# Substitutions in a nanobody against an Actinoplanes cupin

The target was a quercetin dioxygenase-like cupin family protein from Actinoplanes.

Target sequence: MTALRHMATLSEESADGEFGTRCQRVFPLNLIDDETLGAMGCWLEPGRQTEPDQHDQREMVFVTGGRGTLVSGAESTPLRAGDVVFIEKNHEHVVHCTDEPLTWFSVYWPLKETR

Starting nanobody, numbered sequentially: QVQLVESGGGLVQAGDSLRLSCAASGRTSSDSFTGWFRQALGKEREFVAVISYSGAYTYYTDSVKGRFTISRDNAKNTVYLQMNSLKPEDTAVYYCARVDLTGLVKLDDPGYYDYWGQGTQVTVSS

All structures were generated by modelling, and the effects on binding were predicted from them, not measured.

## Glycine 103 to proline, leucine 107 to tyrosine

This CDR3 pair was predicted to impair binding severely. In the starting design, Gly103 grazed target residues Ser76 to Pro78, while Leu107 lay against target Ala74 and Ser76 and hydrogen-bonded to Ala74, backbone to backbone. The candidate could not be placed reliably, so a stiffened loop or a crowded tyrosine could only be suspected.

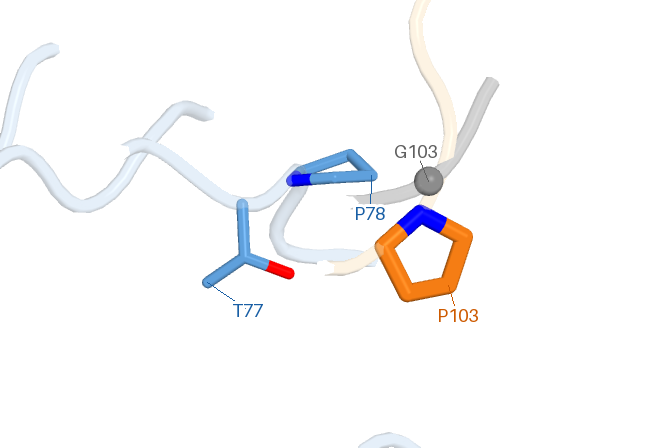
Glycine 103 to proline beside target Thr77 and Pro78, with the old residue gray, the new orange and the target blue. Here and below, any dashes link polar atoms that lie close in one sampled model; some don't hold up in repeat predictions, and the text doesn't count them.

## Serine 54 to aspartate, leucine 104 to lysine

Computed binding went down. Ser54 in CDR2 had rested on target Thr98, and Leu104 in CDR3 had brushed target Ser76 and Thr77. Charge may have been unwelcome at either site, but no dependable pose emerged to show it.

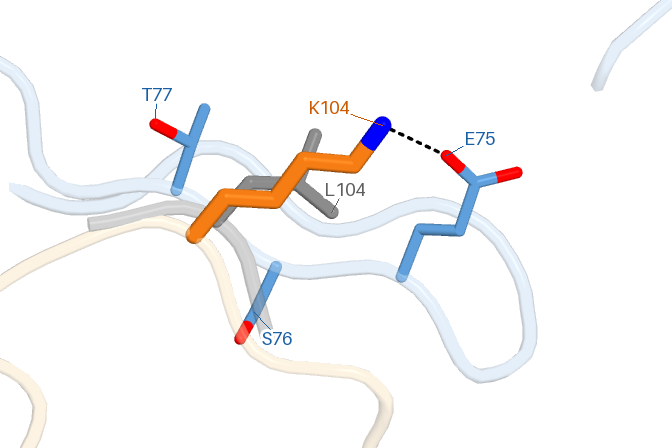
Leucine 104 to lysine near target Glu75, Ser76 and Thr77.

## Alanine 56 to asparagine, leucine 104 to glutamine

These substitutions were predicted to be neutral and were not kept. Asn56 in CDR2 preserved alanine's packing and backbone hydrogen bond with target Gln49. Gln104 settled against target Thr77, but neither amide added a hydrogen bond.

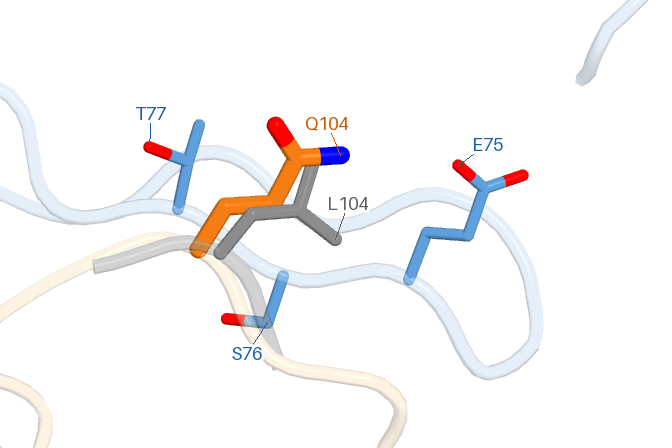
Leucine 104 to glutamine near target Glu75, Ser76 and Thr77.

## Alanine 56 to glycine, leucine 104 to tyrosine

The candidate outperformed the starting design in silico and became the incumbent. Gly56 gave up most contact with target Gln49, whereas Tyr104, replacing a loosely engaged leucine, packed against target Glu75 and hydrogen-bonded to it. A phenol offers both a flat surface and a donor suited to a carboxylate, which plausibly explained the gain, although glycine may have contributed.

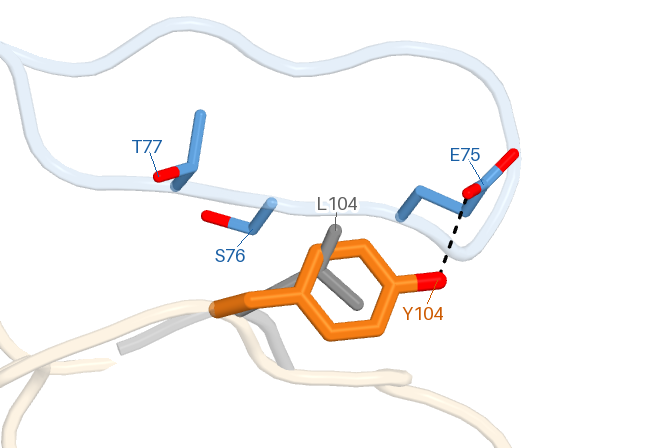
Leucine 104 to tyrosine near target Glu75, Ser76 and Thr77.

## Phenylalanine 33 to leucine, leucine 107 to isoleucine, aspartate 108 to glutamate

Together these were predicted to be strongly deleterious. Phe33 in CDR1 had covered target Thr69, Val71 and Ser76, while Leu107 and Asp108 in CDR3 both met target Ala74. No trustworthy pose was obtained, though such a loss from conservative changes suggested that side-chain shape mattered.

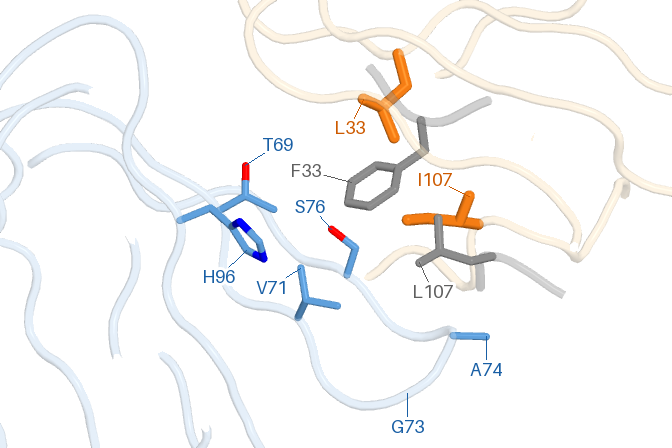
Leucine 107 to isoleucine and phenylalanine 33 to leucine, with target Thr69, Val71, Ala74 and Ser76.

## Leucine 101 to glycine, tyrosine 104 to serine

Shortening these CDR3 residues was predicted to diminish binding. Leu101 had leaned on target Thr77 and Pro78; glycine scarcely reached Pro78. Ser104 packed and hydrogen-bonded at target Thr77 instead of Glu75, apparently too little to replace the lost surface.

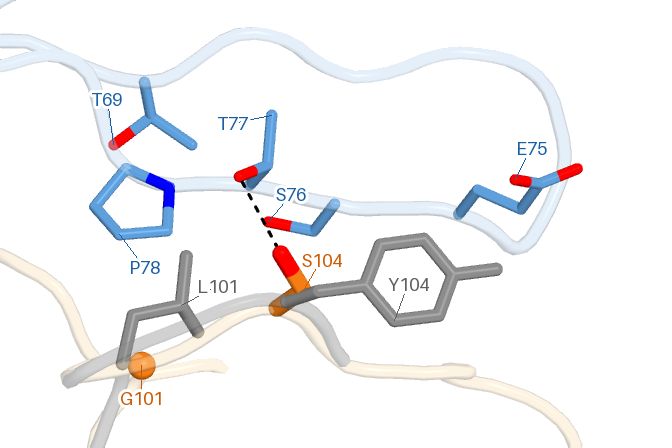
Tyrosine 104 to serine and leucine 101 to glycine, with target Glu75, Thr77 and Pro78.

## Aspartate 31 to tryptophan, tyrosine 57 to glutamine, valine 105 to threonine

Computed binding fell steeply. Asp31 in CDR1 had formed a salt bridge with target Arg67, Tyr57 in CDR2 had covered target Val71 and Val94 and hydrogen-bonded to the Gly73 backbone, and Val105 had paired backbones with target Ser76. Losing the charge or the tyrosine ring was a likely cause, but the candidate's placement was uncertain.

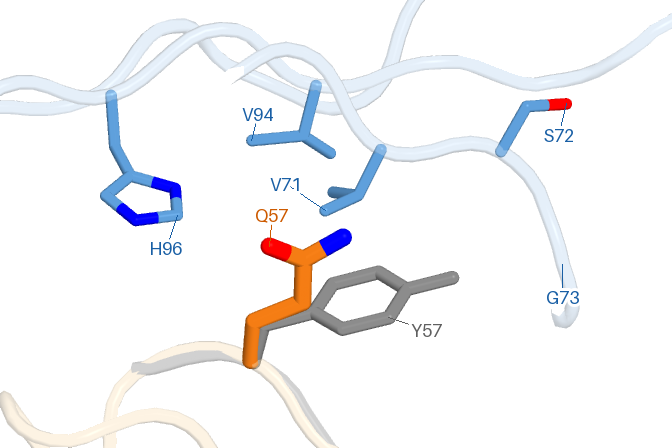
Tyrosine 57 to glutamine, laid onto the earlier design's pose, with target Val71, Gly73 and Val94.

## Tyrosine 59 to tryptophan, valine 105 to arginine

This candidate underperformed the incumbent in silico. Trp59 in CDR2 lay on target Gly73 and Ala74 as tyrosine had, and Arg105 in CDR3 retained the backbone bond to target Ser76. The contacts left the decline unexplained.

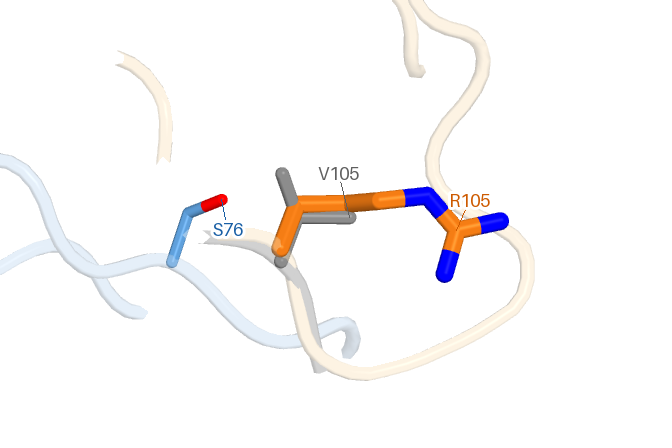
Valine 105 to arginine beside target Ser76.

## Serine 30 to arginine, leucine 107 to serine

Computed binding was essentially unchanged, and the incumbent stayed. In CDR1, Arg30 formed a salt bridge with target Asp99, replacing serine's hydrogen bond there and its packing on target Thr98. Ser107 added a hydrogen bond to the target Ala74 backbone but left Ser76. Elsewhere, Phe33 lost target Thr69 and Val71, and Tyr57 lost target Val94, so polar gains may have balanced packing losses.

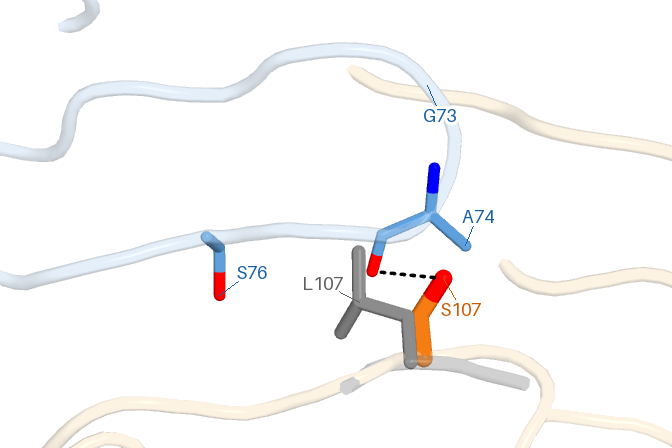
Leucine 107 to serine with target Gly73, Ala74 and Ser76.

## Glycine 56 to serine, tyrosine 104 to tryptophan

The pair was predicted to impair binding. Ser56 gained packing and a hydrogen bond at target Gln49, and Trp104 kept tyrosine's interactions with target Glu75 while also reaching Thr77. These richer contacts did not account for the result.

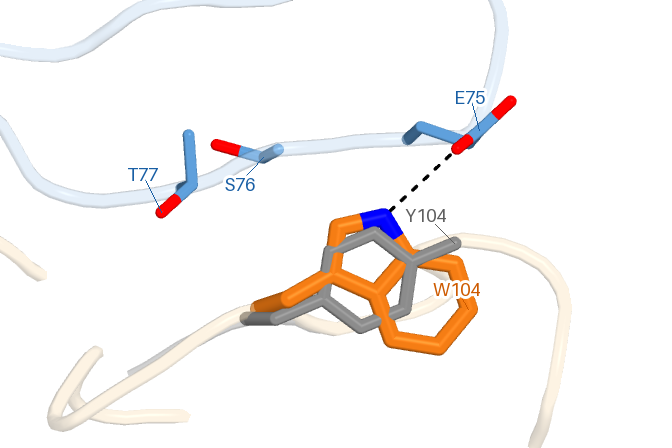
Tyrosine 104 to tryptophan near target Glu75, Ser76 and Thr77.

## Aspartate 31 to glutamate, lysine 106 to arginine

These substitutions were predicted to improve binding, and both were carried forward. Asp31 had paired with target Arg67 alone; glutamate, a methylene longer, formed salt bridges with Arg67 and Arg80. Arg106 in CDR3, like the incumbent's lysine, only skimmed the target, making the longer acid the likelier contributor, though it was not tested alone.

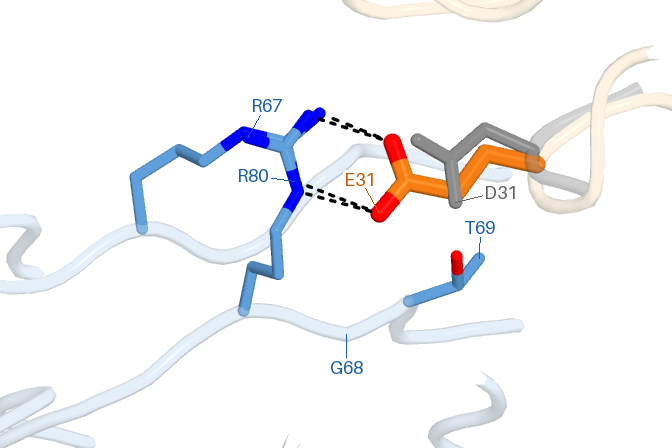
Aspartate 31 to glutamate with target Arg67 and Arg80.

## Tyrosine 104 to serine, leucine 107 to methionine

Relative to the new incumbent, computed binding went down. Met107 reproduced leucine's contacts, but Ser104 exchanged target Glu75 for a hydrogen bond to Thr77, and Leu101 slipped off target Thr69. A new salt bridge from Arg106 to target Glu75 apparently did not compensate, again suggesting that tyrosine was valuable.

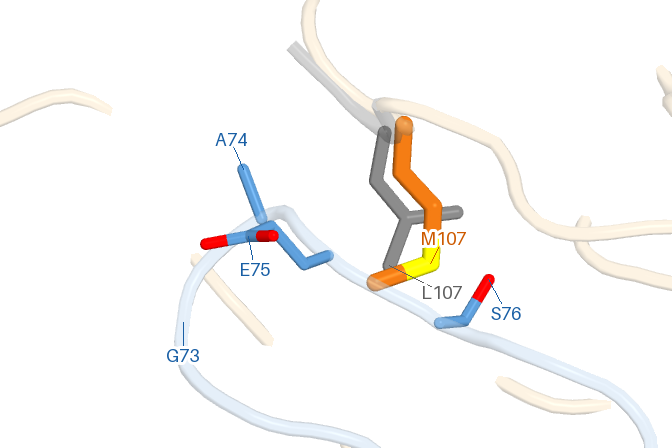
Leucine 107 to methionine with target Ala74 and Ser76.

## Serine 54 to glycine, tyrosine 59 to serine

This CDR2 candidate underperformed in silico by a wide margin. Neither residue at position 54 engaged the target steadily. Tyr59 had covered target Gly73 and Ala74, whereas serine hardly reached Gly73, suggesting that this loop of small residues needed a broad ring against it.

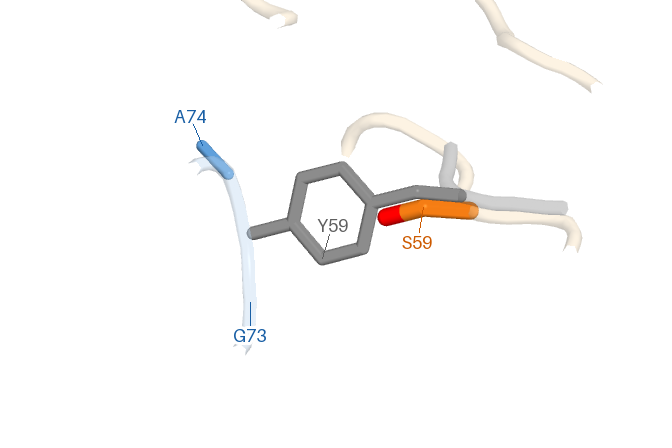
Tyrosine 59 to serine beside target Gly73 and Ala74.

## Serine 52 to asparagine, serine 54 to isoleucine, aspartate 114 to glutamine

The combination was predicted to boost binding and became the incumbent. In CDR2, where Ser52 had merely brushed target His96, asparagine packed against it and hydrogen-bonded to both His96 and Gln49. Ile54 brought a disengaged position against target Arg48, Gln49 and Thr98, and Val105 gained further backbone hydrogen bonding to target Ser76. Position 114 in CDR3 had no steady contact before or after, so the greater reach of CDR2 was the probable cause.

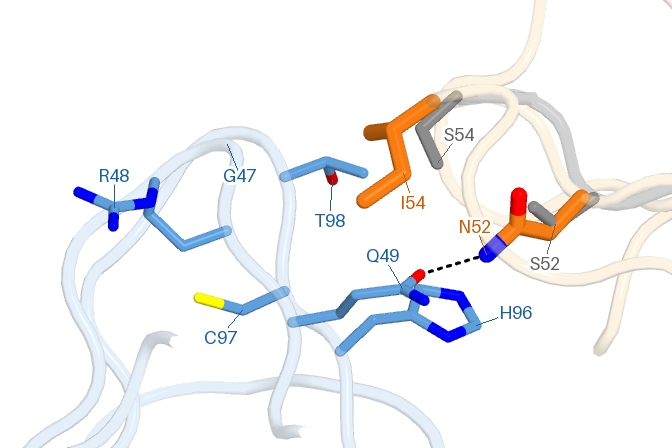
Serine 54 to isoleucine and serine 52 to asparagine, with target Arg48, Gln49, His96 and Thr98.

## Glutamate 31 to aspartate, leucine 107 to asparagine

Computed binding dropped sharply. Asp31 lost the salt bridges to target Arg67 and Arg80, although aspartate had reached Arg67 in earlier designs. Asn107 added hydrogen bonds to target Ala74 and Ser76 but no longer packed on Ser76. Asn52 and Ile54 also lost interactions with target Gln49, and Tyr57 with target Val94, suggesting a wider loosening.

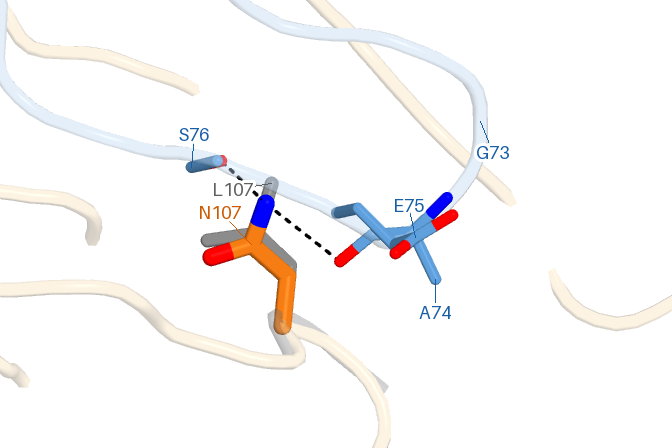
Leucine 107 to asparagine with target Ala74 and Ser76.

## Leucine 101 to isoleucine, leucine 107 to asparagine

This pair was predicted to be highly deleterious. Ile101, branched nearer the backbone, held target Pro78 but lost Thr69 and Thr77. Asn107 again traded packing on target Ser76 for a hydrogen bond, and Asn52 lost its bond to target Gln49, although Ile54 gained target His96. Either substitution could have been responsible.

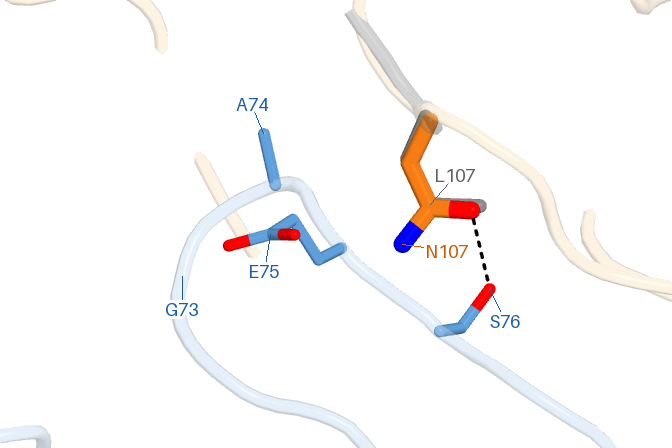
Leucine 107 to asparagine beside target residues Gly73 to Ser76.

## What the predictions favored

The best design was the candidate that introduced Asn52, Ile54 and Gln114, having inherited Glu31, Gly56, Tyr104 and Arg106. Its interface was modelled confidently, and its predicted binding far exceeded that of the start.

Final sequence: QVQLVESGGGLVQAGDSLRLSCAASGRTSSESFTGWFRQALGKEREFVAVINYIGGYTYYTDSVKGRFTISRDNAKNTVYLQMNSLKPEDTAVYYCARVDLTGYVRLDDPGYYQYWGQGTQVTVSS

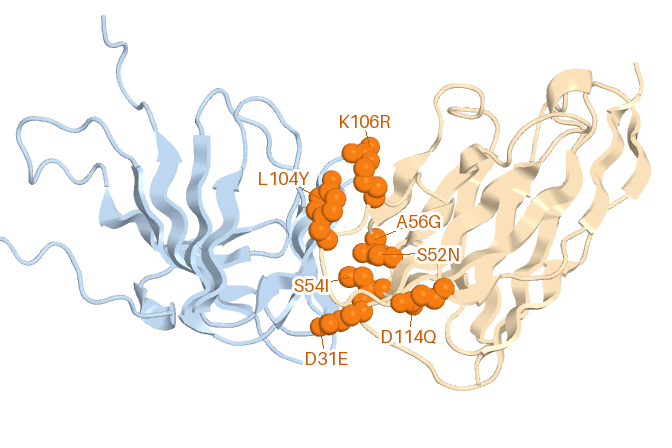
The final complex, with the target pale blue, the binder pale orange and side chains differing from the start as orange spheres.

At the target's polar residues, the predictions favored side chains with sufficient reach: glutamate at binder position 31 for Arg67 and Arg80, an amide at 52 for Gln49 and His96, and tyrosine at 104 for Glu75. For packing, they favored aromatic rings at 33, 57 and 59 over target Val71 and the Gly73–Ala74 loop, isoleucine at 54, and leucine at 101 against target Pro78. The backbones of binder residues 105 and 107 paired with target Ser76 and Ala74, respectively. Leucine was the best-supported choice at 107, although serine appeared in a neutral candidate.

Because substitutions always came in groups, the cautions remained inferences. The predictions argued against shrinking the aromatic residues, shortening the acid at 31, reshaping Leu101 or placing asparagine at 107. Extra hydrogen bonds brought no predicted benefit when packing was lost across several positions.